Tuning a nanobody against a bacterial SCP2 domain

The target is an SCP2 domain-containing protein from an Acidimicrobiia bacterium.

Target sequence: MVEQARYLSDEWFGLNLRAASGWPEQPGVDCSVNYEVAGAPDGKVRYHAVIRDGRLVEMAAGKLADADVSIIYKYADARAEISAGQHPDLAYMSGQMKLEGDYARWVFGLRPLLDSAEYDAFRSTLAESTEF

Starting nanobody, numbered sequentially rather than by an antibody scheme: QVQLVESGGGLVQAGGSLRLSCAASGFTISNSLMAWYRQAPGKEREWVAAITSKRGLTKYADSVKGRFTISRDNAKNTVYLQMNSLKPEDTAVYYCYVVKRGKYWGQGTQVTVSA

Structure prediction before any mutation:
């Protein structure tokens, strides 16, 4: 039984970390990210994630001072993506995921991760285990 | 030298079909994120369909879902947009779009759907 976590809660950040714990080490696959989700039930939510050598090593509320990229979603779009297990490439290409900063780091630097079966499984786990 | 050349546009009656082609040169489409956008007179350019690089996952704007299909032929280095059940509201210039080490657009192909 997979434990449910409330979307955008500290428990949900923990879910992300656990779901990603089996990702293989991939040297040089690095990106630090500030997320902003506008219009969530309790207002705007900011959190961050750090991917180092292909692994998710940090995810928590708050903003990094010098992240590689910023990712901005409207809550409705972010919720729909998580719920459907939709790949963020599709959100990026459609304009629903706004990507600012060193976008090449995300789009190309993370490509081995974003195209992996482990990332597919990660998205499925989040879709199954996120409570809205 | 990334180039995108759209073709296949034209005049068609409502309910008809067209197939747009986007021939790519200077890069390999199989490992690229690609999309179709369109722009009607007096409106902002809007997204129509996208296809991911390796996985080939697709997504469509709600207004075209079920009627349009994005696909690619890696051997011909070409992306397609099959447009069925066309409506006058689909009248626009259709643009092919790719993200590589930059963001690139084709010059567009005109699609006109008469009532």
């Amino acid at each position: 039984m997979v434990e449910q976590a409330r979307y955008l809660s500290d428990e949900w950040f923990g879910l992300n970390l656990r779901a990603a714990s089996g990702w293989p080490e991939q040297p040089g696959v690095d990106c630090s990210v500030n997320y902003e989700v506008a219009g969530a039930p309790d207002g705007k939510v900011r959190y961050h994630a750090v991917i180092r050598d292909g692994r998710l090593v940090e995810m928590a509320a708050g903003k990094l001072a010098d992240a590689d990229v910023s990712i901005i979603y409207k809550y409705a779009d972010a919720r729909a993506e998580i719920s459907a297990g939709q790949h963020p490439d599709l959100a990026y290409m459609s304009g629903q995921m706004k990507l600012e900063g060193d976008y090449a780091r995300w789009v190309f630097g993370l490509r081995p991760l974003l195209d992996s079966a482990e990332y597919d499984a990660f998205r499925s786990t989040l879709a199954e285990s996120t409570e809205f | 030298q990334v180039q995108l050349v759209e073709s296949g546009g034209g005049l068609v009656q409502a309910g008809g079909s067209l197939r747009l082609s986007c021939a790519a040169s200077g890069f390999t489409i199989s490992n690229s994120l690609m999309a179709w956008y369109r722009q009607a007179p007096g409106k902002e350019r809007e997204w129509v369909a996208a296809i991911t690089s390796k996985r080939g996952l697709t997504k469509y704007a709600d207004s075209v879902k079920g009627r349009f299909t994005i696909s690619r032929d890696n051997a011909k280095n070409t992306v397609y947009l099959q447009m069925n059940s066309l409506k006058p509201e689909d009248t626009a210039v259709y643009y092919c779009y790719v993200v590589k080490r930059g963001k690139y657009w084709g010059q567009g192909t005109q699609v006109t759907v008469s009532a």

All structures and binding changes here are computed predictions, unconfirmed by measurement.

1. Do the nanobody substitutions A50F and V99L improve on the starting design? Result: No, predicted binding declines sharply. A50 in CDR2 grazes target L90 and M93, while V99 in CDR3 rests against target Y92 and M93. The variant cannot be placed reliably, so its contacts are unknown, but two larger side chains may crowd M93. The starting design stays.

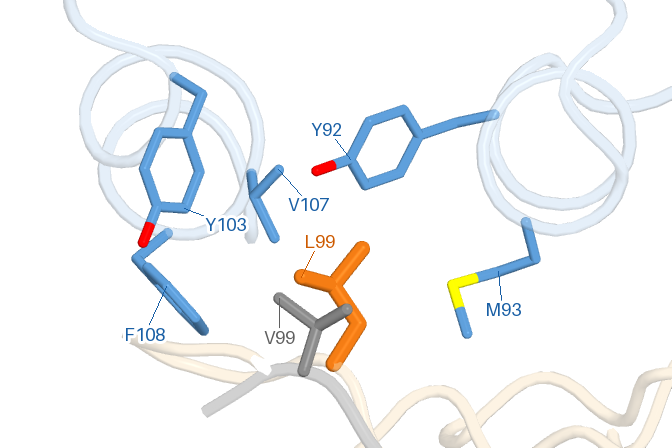
V99L laid onto the earlier pose near target Y92, M93 and F108, with the old side chain gray, the new one orange and target residues blue. In every panel, a dashed line is a polar contact in that particular model; some don't hold up in repeat predictions, and the text doesn't count them.

2. Do N31G and K100Y raise, lower or preserve binding? Result: They raise it in the prediction. Position 31 in CDR1 has no stable contact either way, and position 100 in CDR3 only brushes target F108. An aromatic ring may suit that hydrophobic neighbor better than lysine, though the contacts don't show it. Both substitutions carry forward.

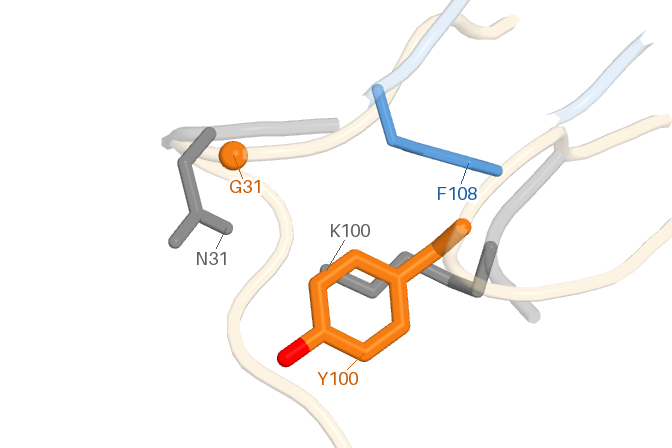
K100Y and N31G, with target F108.

3. Is the I29L and R101E variant a stronger or weaker binder than the best design so far? Result: Stronger, as modelled. Position 29 in CDR1 stays off the target, and position 101 in CDR3 keeps its faint contact with target F108 despite reversing charge. The contacts leave the gain unexplained. Both substitutions are kept.

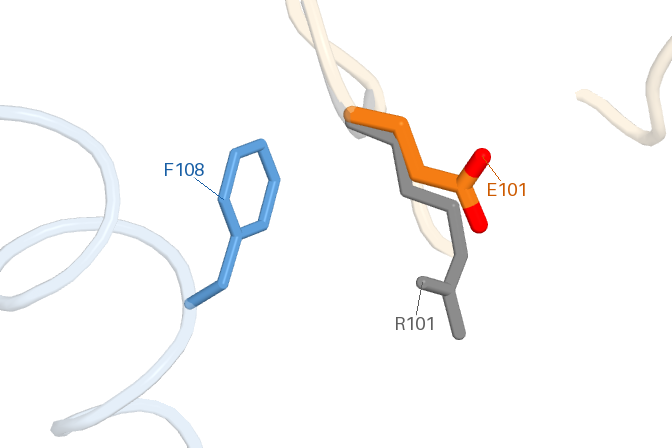
R101E, with target F108.

4. What is the expected effect of T52L and Y97F? Result: They are expected to diminish binding greatly. T52 in CDR2 lies against target L90, and Y97 in CDR3 against target M93. One substitution adds bulk and both remove a hydroxyl, but with no trustworthy pose for the variant, the cause is uncertain. Neither is kept.

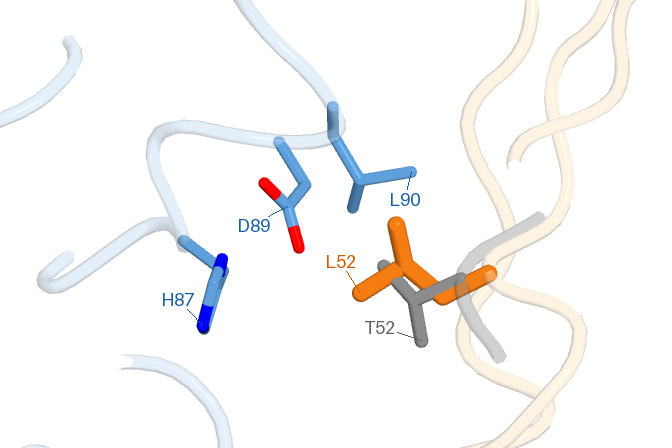
T52L, with target H87, D89 and L90.

5. Are S53L and K103E harmful or helpful to the complex? Result: Harmful, by prediction. Position 53 in CDR2 loses its light contact with target R111 and D115. The nanobody's K103 in CDR3 leans on the target's Y103, whereas glutamate only skims target Y92. Lysine's long, positive side chain may suit that aromatic ring better. Both are dropped.

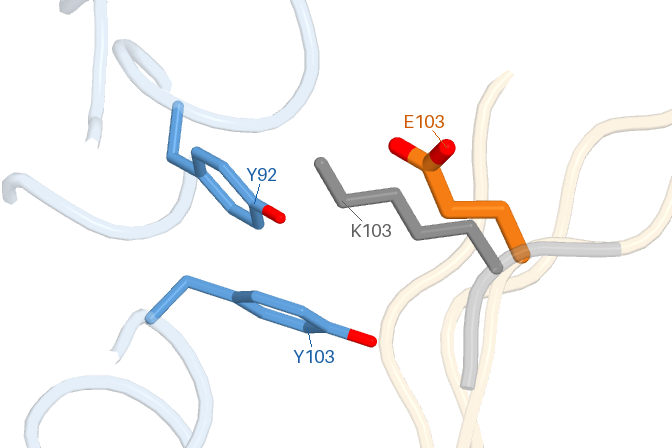
Nanobody K103E, with target Y92 and Y103.

6. Does binding improve with L33Q and Y97F? Result: No, predicted binding falls steeply. L33 in CDR1 sits against target D89 and M93. Glutamine keeps that packing and adds a hydrogen bond to D89, while F97 still meets M93. Burying a polar amide beside methionine could be costly, as could losing the tyrosine hydroxyl. The pair is discarded.

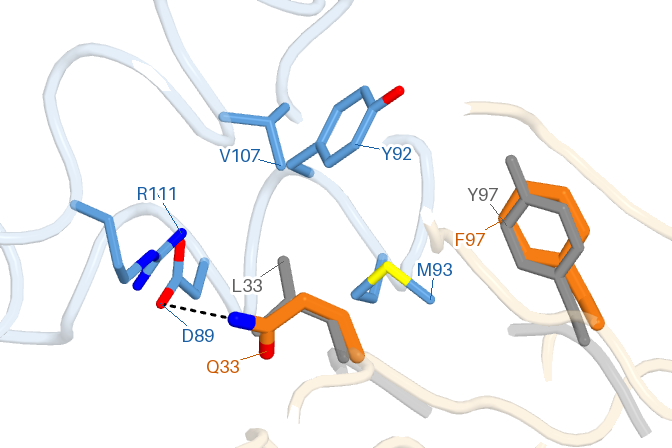
L33Q and Y97F, with target D89, Y92 and M93.

7. Do T58I and E101F raise, lower or preserve binding? Result: They lower computed binding. Position 58 in CDR2 still just grazes target L90. F101 settles against target F108, and the nanobody's T52 and L57 gain contact with target D89 and L90, respectively. This extra packing doesn't explain the decline. Neither substitution stays.

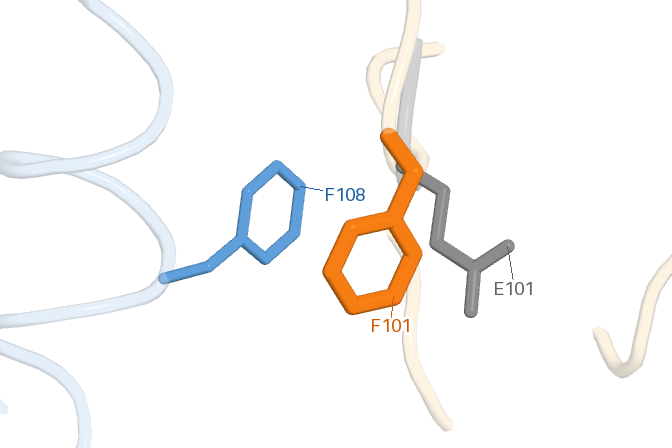
E101F, with target F108.

8. Is the R55Y and E101F variant stronger or weaker than the best design so far? Result: Much weaker, as predicted. R55 in CDR2 forms a salt bridge with target D120, but uncharged tyrosine only brushes D120 and D115. F101 again meets target F108. The drop exceeds that of variant 7, which shares E101F, suggesting that the salt bridge matters. Both are set aside.

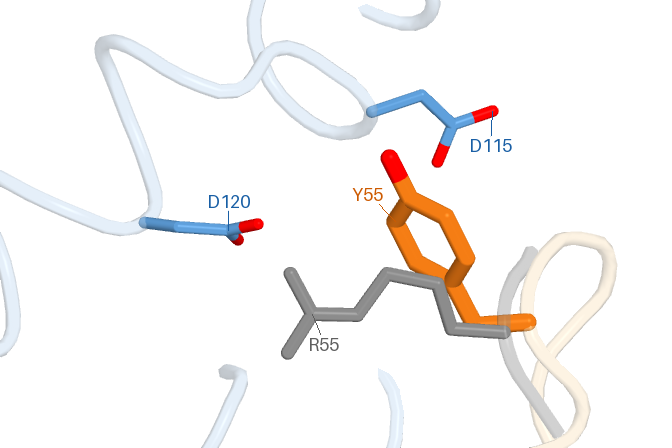
R55Y, with target D115 and D120.

9. What effect should M34A and S53T have? Result: They are expected to enhance binding. Position 34 in CDR1 remains marginally in touch with target M93, while position 53 lets go of target R111 and D115. The nanobody's T52 trades target L90 for D89, and its K54 eases off target D115. The loops may settle more comfortably, but no contact clearly accounts for the gain. Both carry forward.

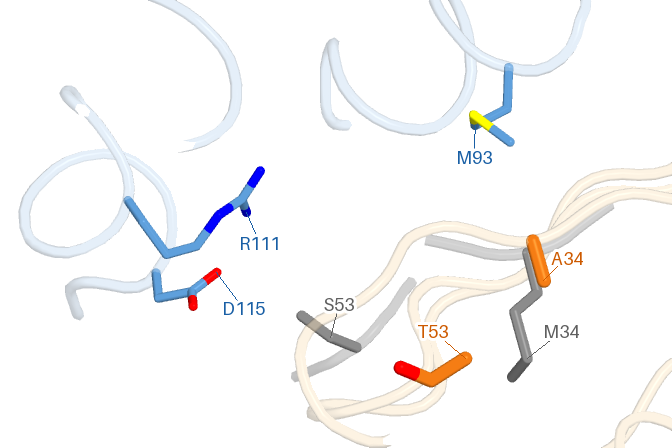
M34A and S53T, with target M93, R111 and D115.

10. Are L33F and T58I harmful or helpful? Result: Very harmful in the model. F33 keeps target D89 and M93 and also reaches V107 and R111, while I58 remains at the fringe of target L90. The nanobody's A35 loses its packing with target M93, although its A50 and L57 gain contact with M93 and L90, respectively. The ring may disturb a close fit. Neither is kept.

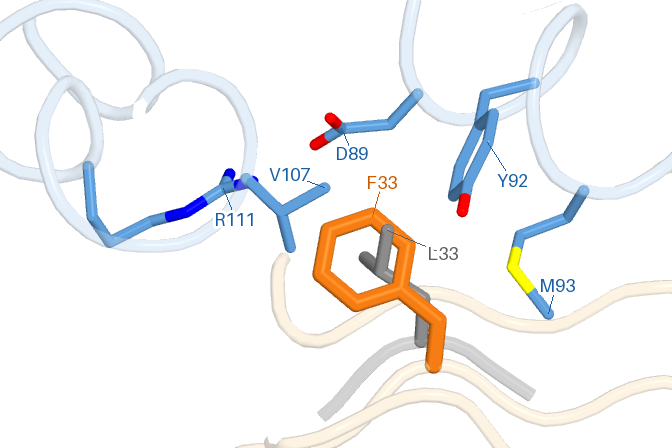
L33F, with target D89, M93, V107 and R111.

11. Do L33I and Y100F improve on the best design so far? Result: No, predicted binding declines. I33 meets target D89 and M93 as leucine does, and F100 brushes target F108 as tyrosine does. The contacts give no explanation, though isoleucine's different branching or the missing hydroxyl could matter. Both are dropped.

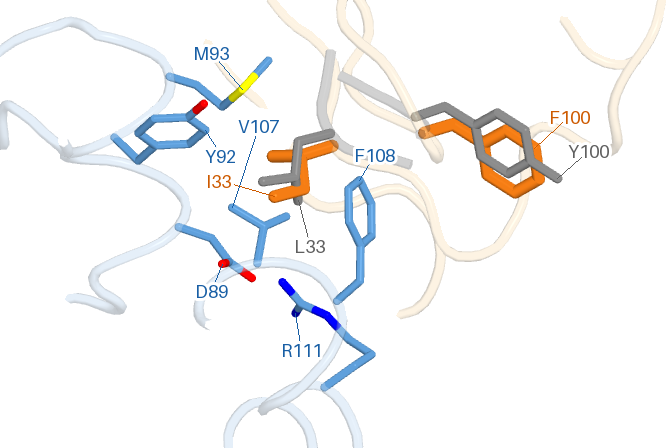
L33I and Y100F, with target D89, M93 and F108.

12. Do T52G and Y100D raise, lower or preserve binding? Result: They lower predicted binding substantially. G52 gives up packing on target D89 and only grazes L90, while D100 stays loosely beside target F108. The nanobody's T53 gains hydrogen bonds to target R111 and D115, and its K54 regains D115. However, its R55 moves away from the similarly charged target R123 and loses the D120 salt bridge, which may outweigh those gains. Neither substitution stays.

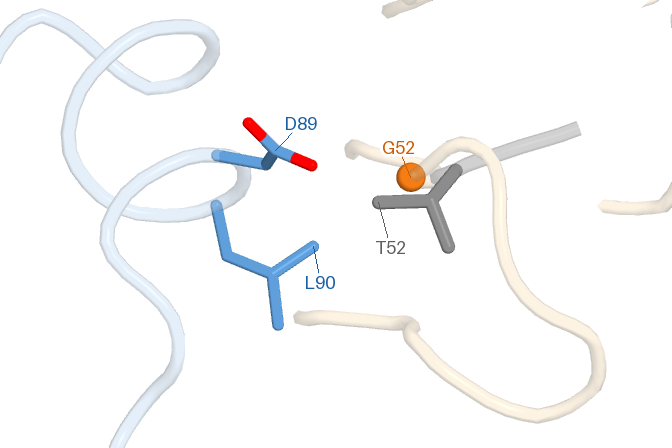
T52G, with target D89 and L90.

13. Is the T52L and Y100K variant a stronger or weaker binder? Result: Far weaker, as computed. The pose shifts, and neither new side chain holds a stable contact. The nanobody's L33 picks up target V107, while its A35 leaves target M93. Together with variants 4 and 12, this hints that position 52 needs a side chain of about threonine's size. The pair is discarded.

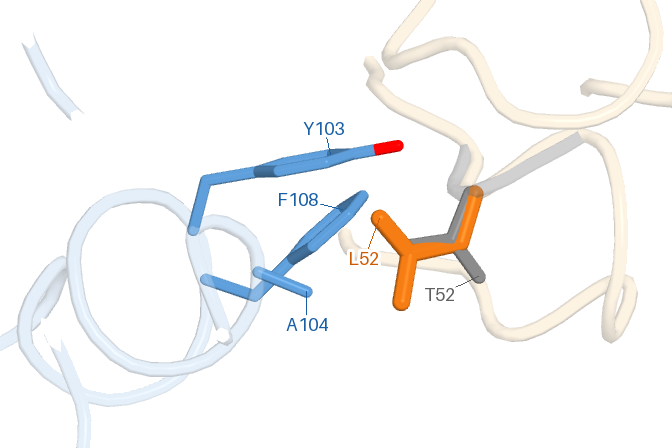
T52L with the earlier nanobody laid onto the new pose, showing target Y103, A104 and F108.

14. What is the expected effect of L33V and K59R? Result: They are expected to diminish binding considerably. V33 still meets target D89 and M93. In CDR2, R59 retains lysine's packing against target Q86 and L90 and its hydrogen bonds to Q86 and Q96, adding one to S94. The nanobody's R55 also gains a hydrogen bond to the backbone of target D115. These gains don't explain the loss, but the shorter valine may fill its space poorly. Neither is kept.

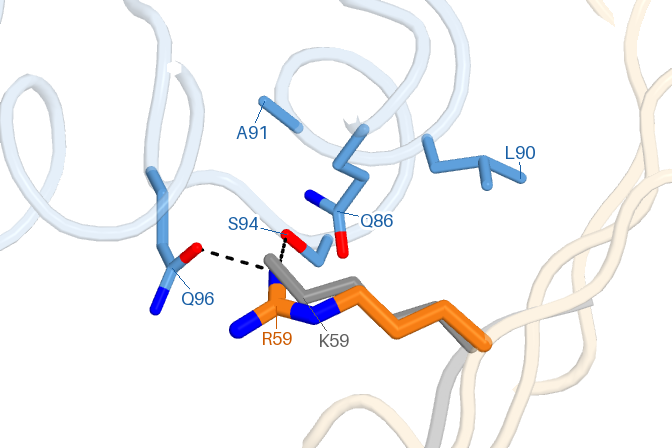
K59R, with target Q86, L90, S94 and Q96.

15. Are S32G and K54S harmful or helpful? Result: Harmful, according to the prediction. Position 32 in CDR1 has no lasting contact before or after, and position 54 in CDR2 stays just within reach of target D115. The contacts reveal little, though removing a positive charge near that aspartate or loosening CDR1 could contribute. Both are set aside.

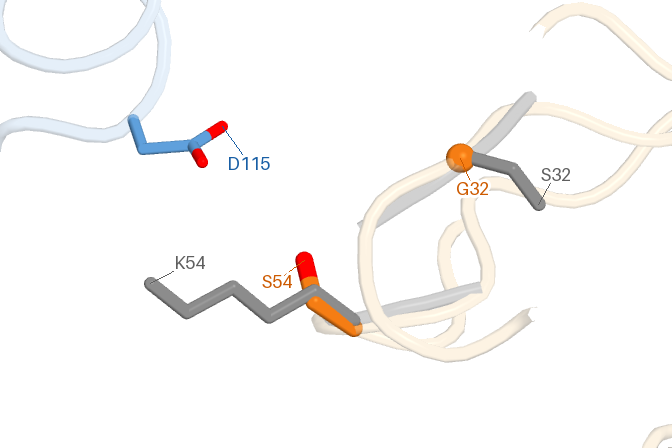
K54S and S32G, with target D115.

16. Does binding improve with L33W and L57M? Result: No, predicted binding drops sharply. L33 lies against target D89 and M93, and L57 in CDR2 against target H87. The variant finds no dependable pose. Tryptophan may be too large for the site, though L57M could share the blame. Neither carries forward.

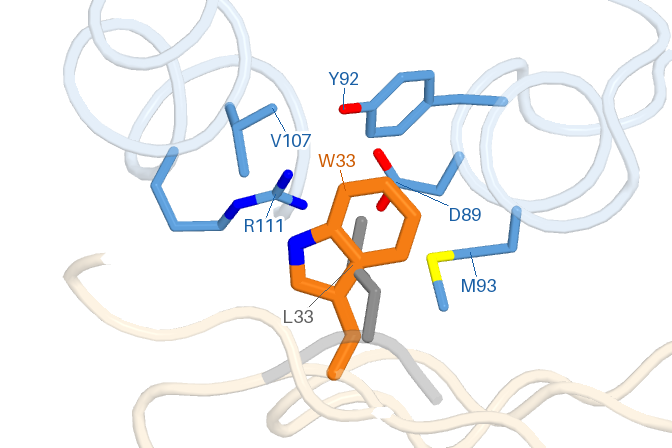
L33W, with target D89, M93, V107 and R111.

The best design overall is variant 9, carrying I29L, N31G, M34A, S53T, K100Y and R101E. It has a confidently modelled interface and is predicted to bind far better than the starting design.

Final sequence: QVQLVESGGGLVQAGGSLRLSCAASGFTLSGSLAAWYRQAPGKEREWVAAITTKRGLTKYADSVKGRFTISRDNAKNTVYLQMNSLKPEDTAVYYCYVVYEGKYWGQGTQVTVSA

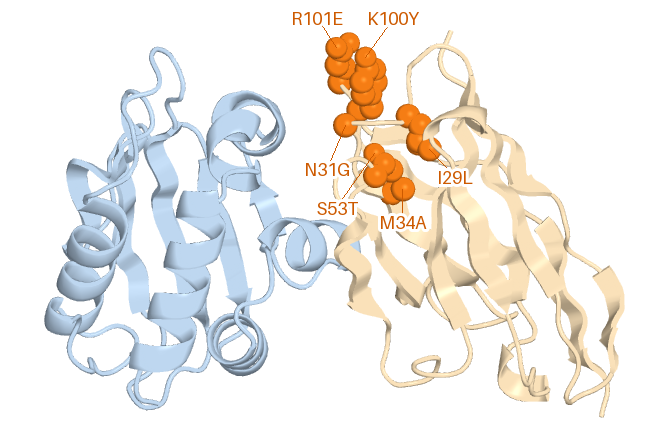
The final complex, with the target pale blue, the nanobody pale orange and side chains that differ from the start as orange spheres.

So what does this target want? The predictions favor a close, largely hydrophobic fit around its helical M93. The nanobody supplies L33, A35, Y97 and V99, with V99 also meeting target Y92 and F108. Framework Y37 hydrogen bonds to the M93 backbone, and W47 rests against target S94.

Around that center, the predictions favor a small threonine at 52 against target D89, leucine at 57 against target H87, and lysine at 59 bonding to target Q86 and Q96. They also favor arginine at 55 to pair with target D120, and lysine at 103 along the target's Y103.

The changes to avoid are replacing the nanobody's L33, resizing T52, removing the Y97 hydroxyl, crowding target M93 and breaking the R55 salt bridge. Every substitution came with a partner, so these individual preferences are inferences. Extra contacts alone are a poor guide here, and the predicted gains all come from positions that touch the target lightly or not at all.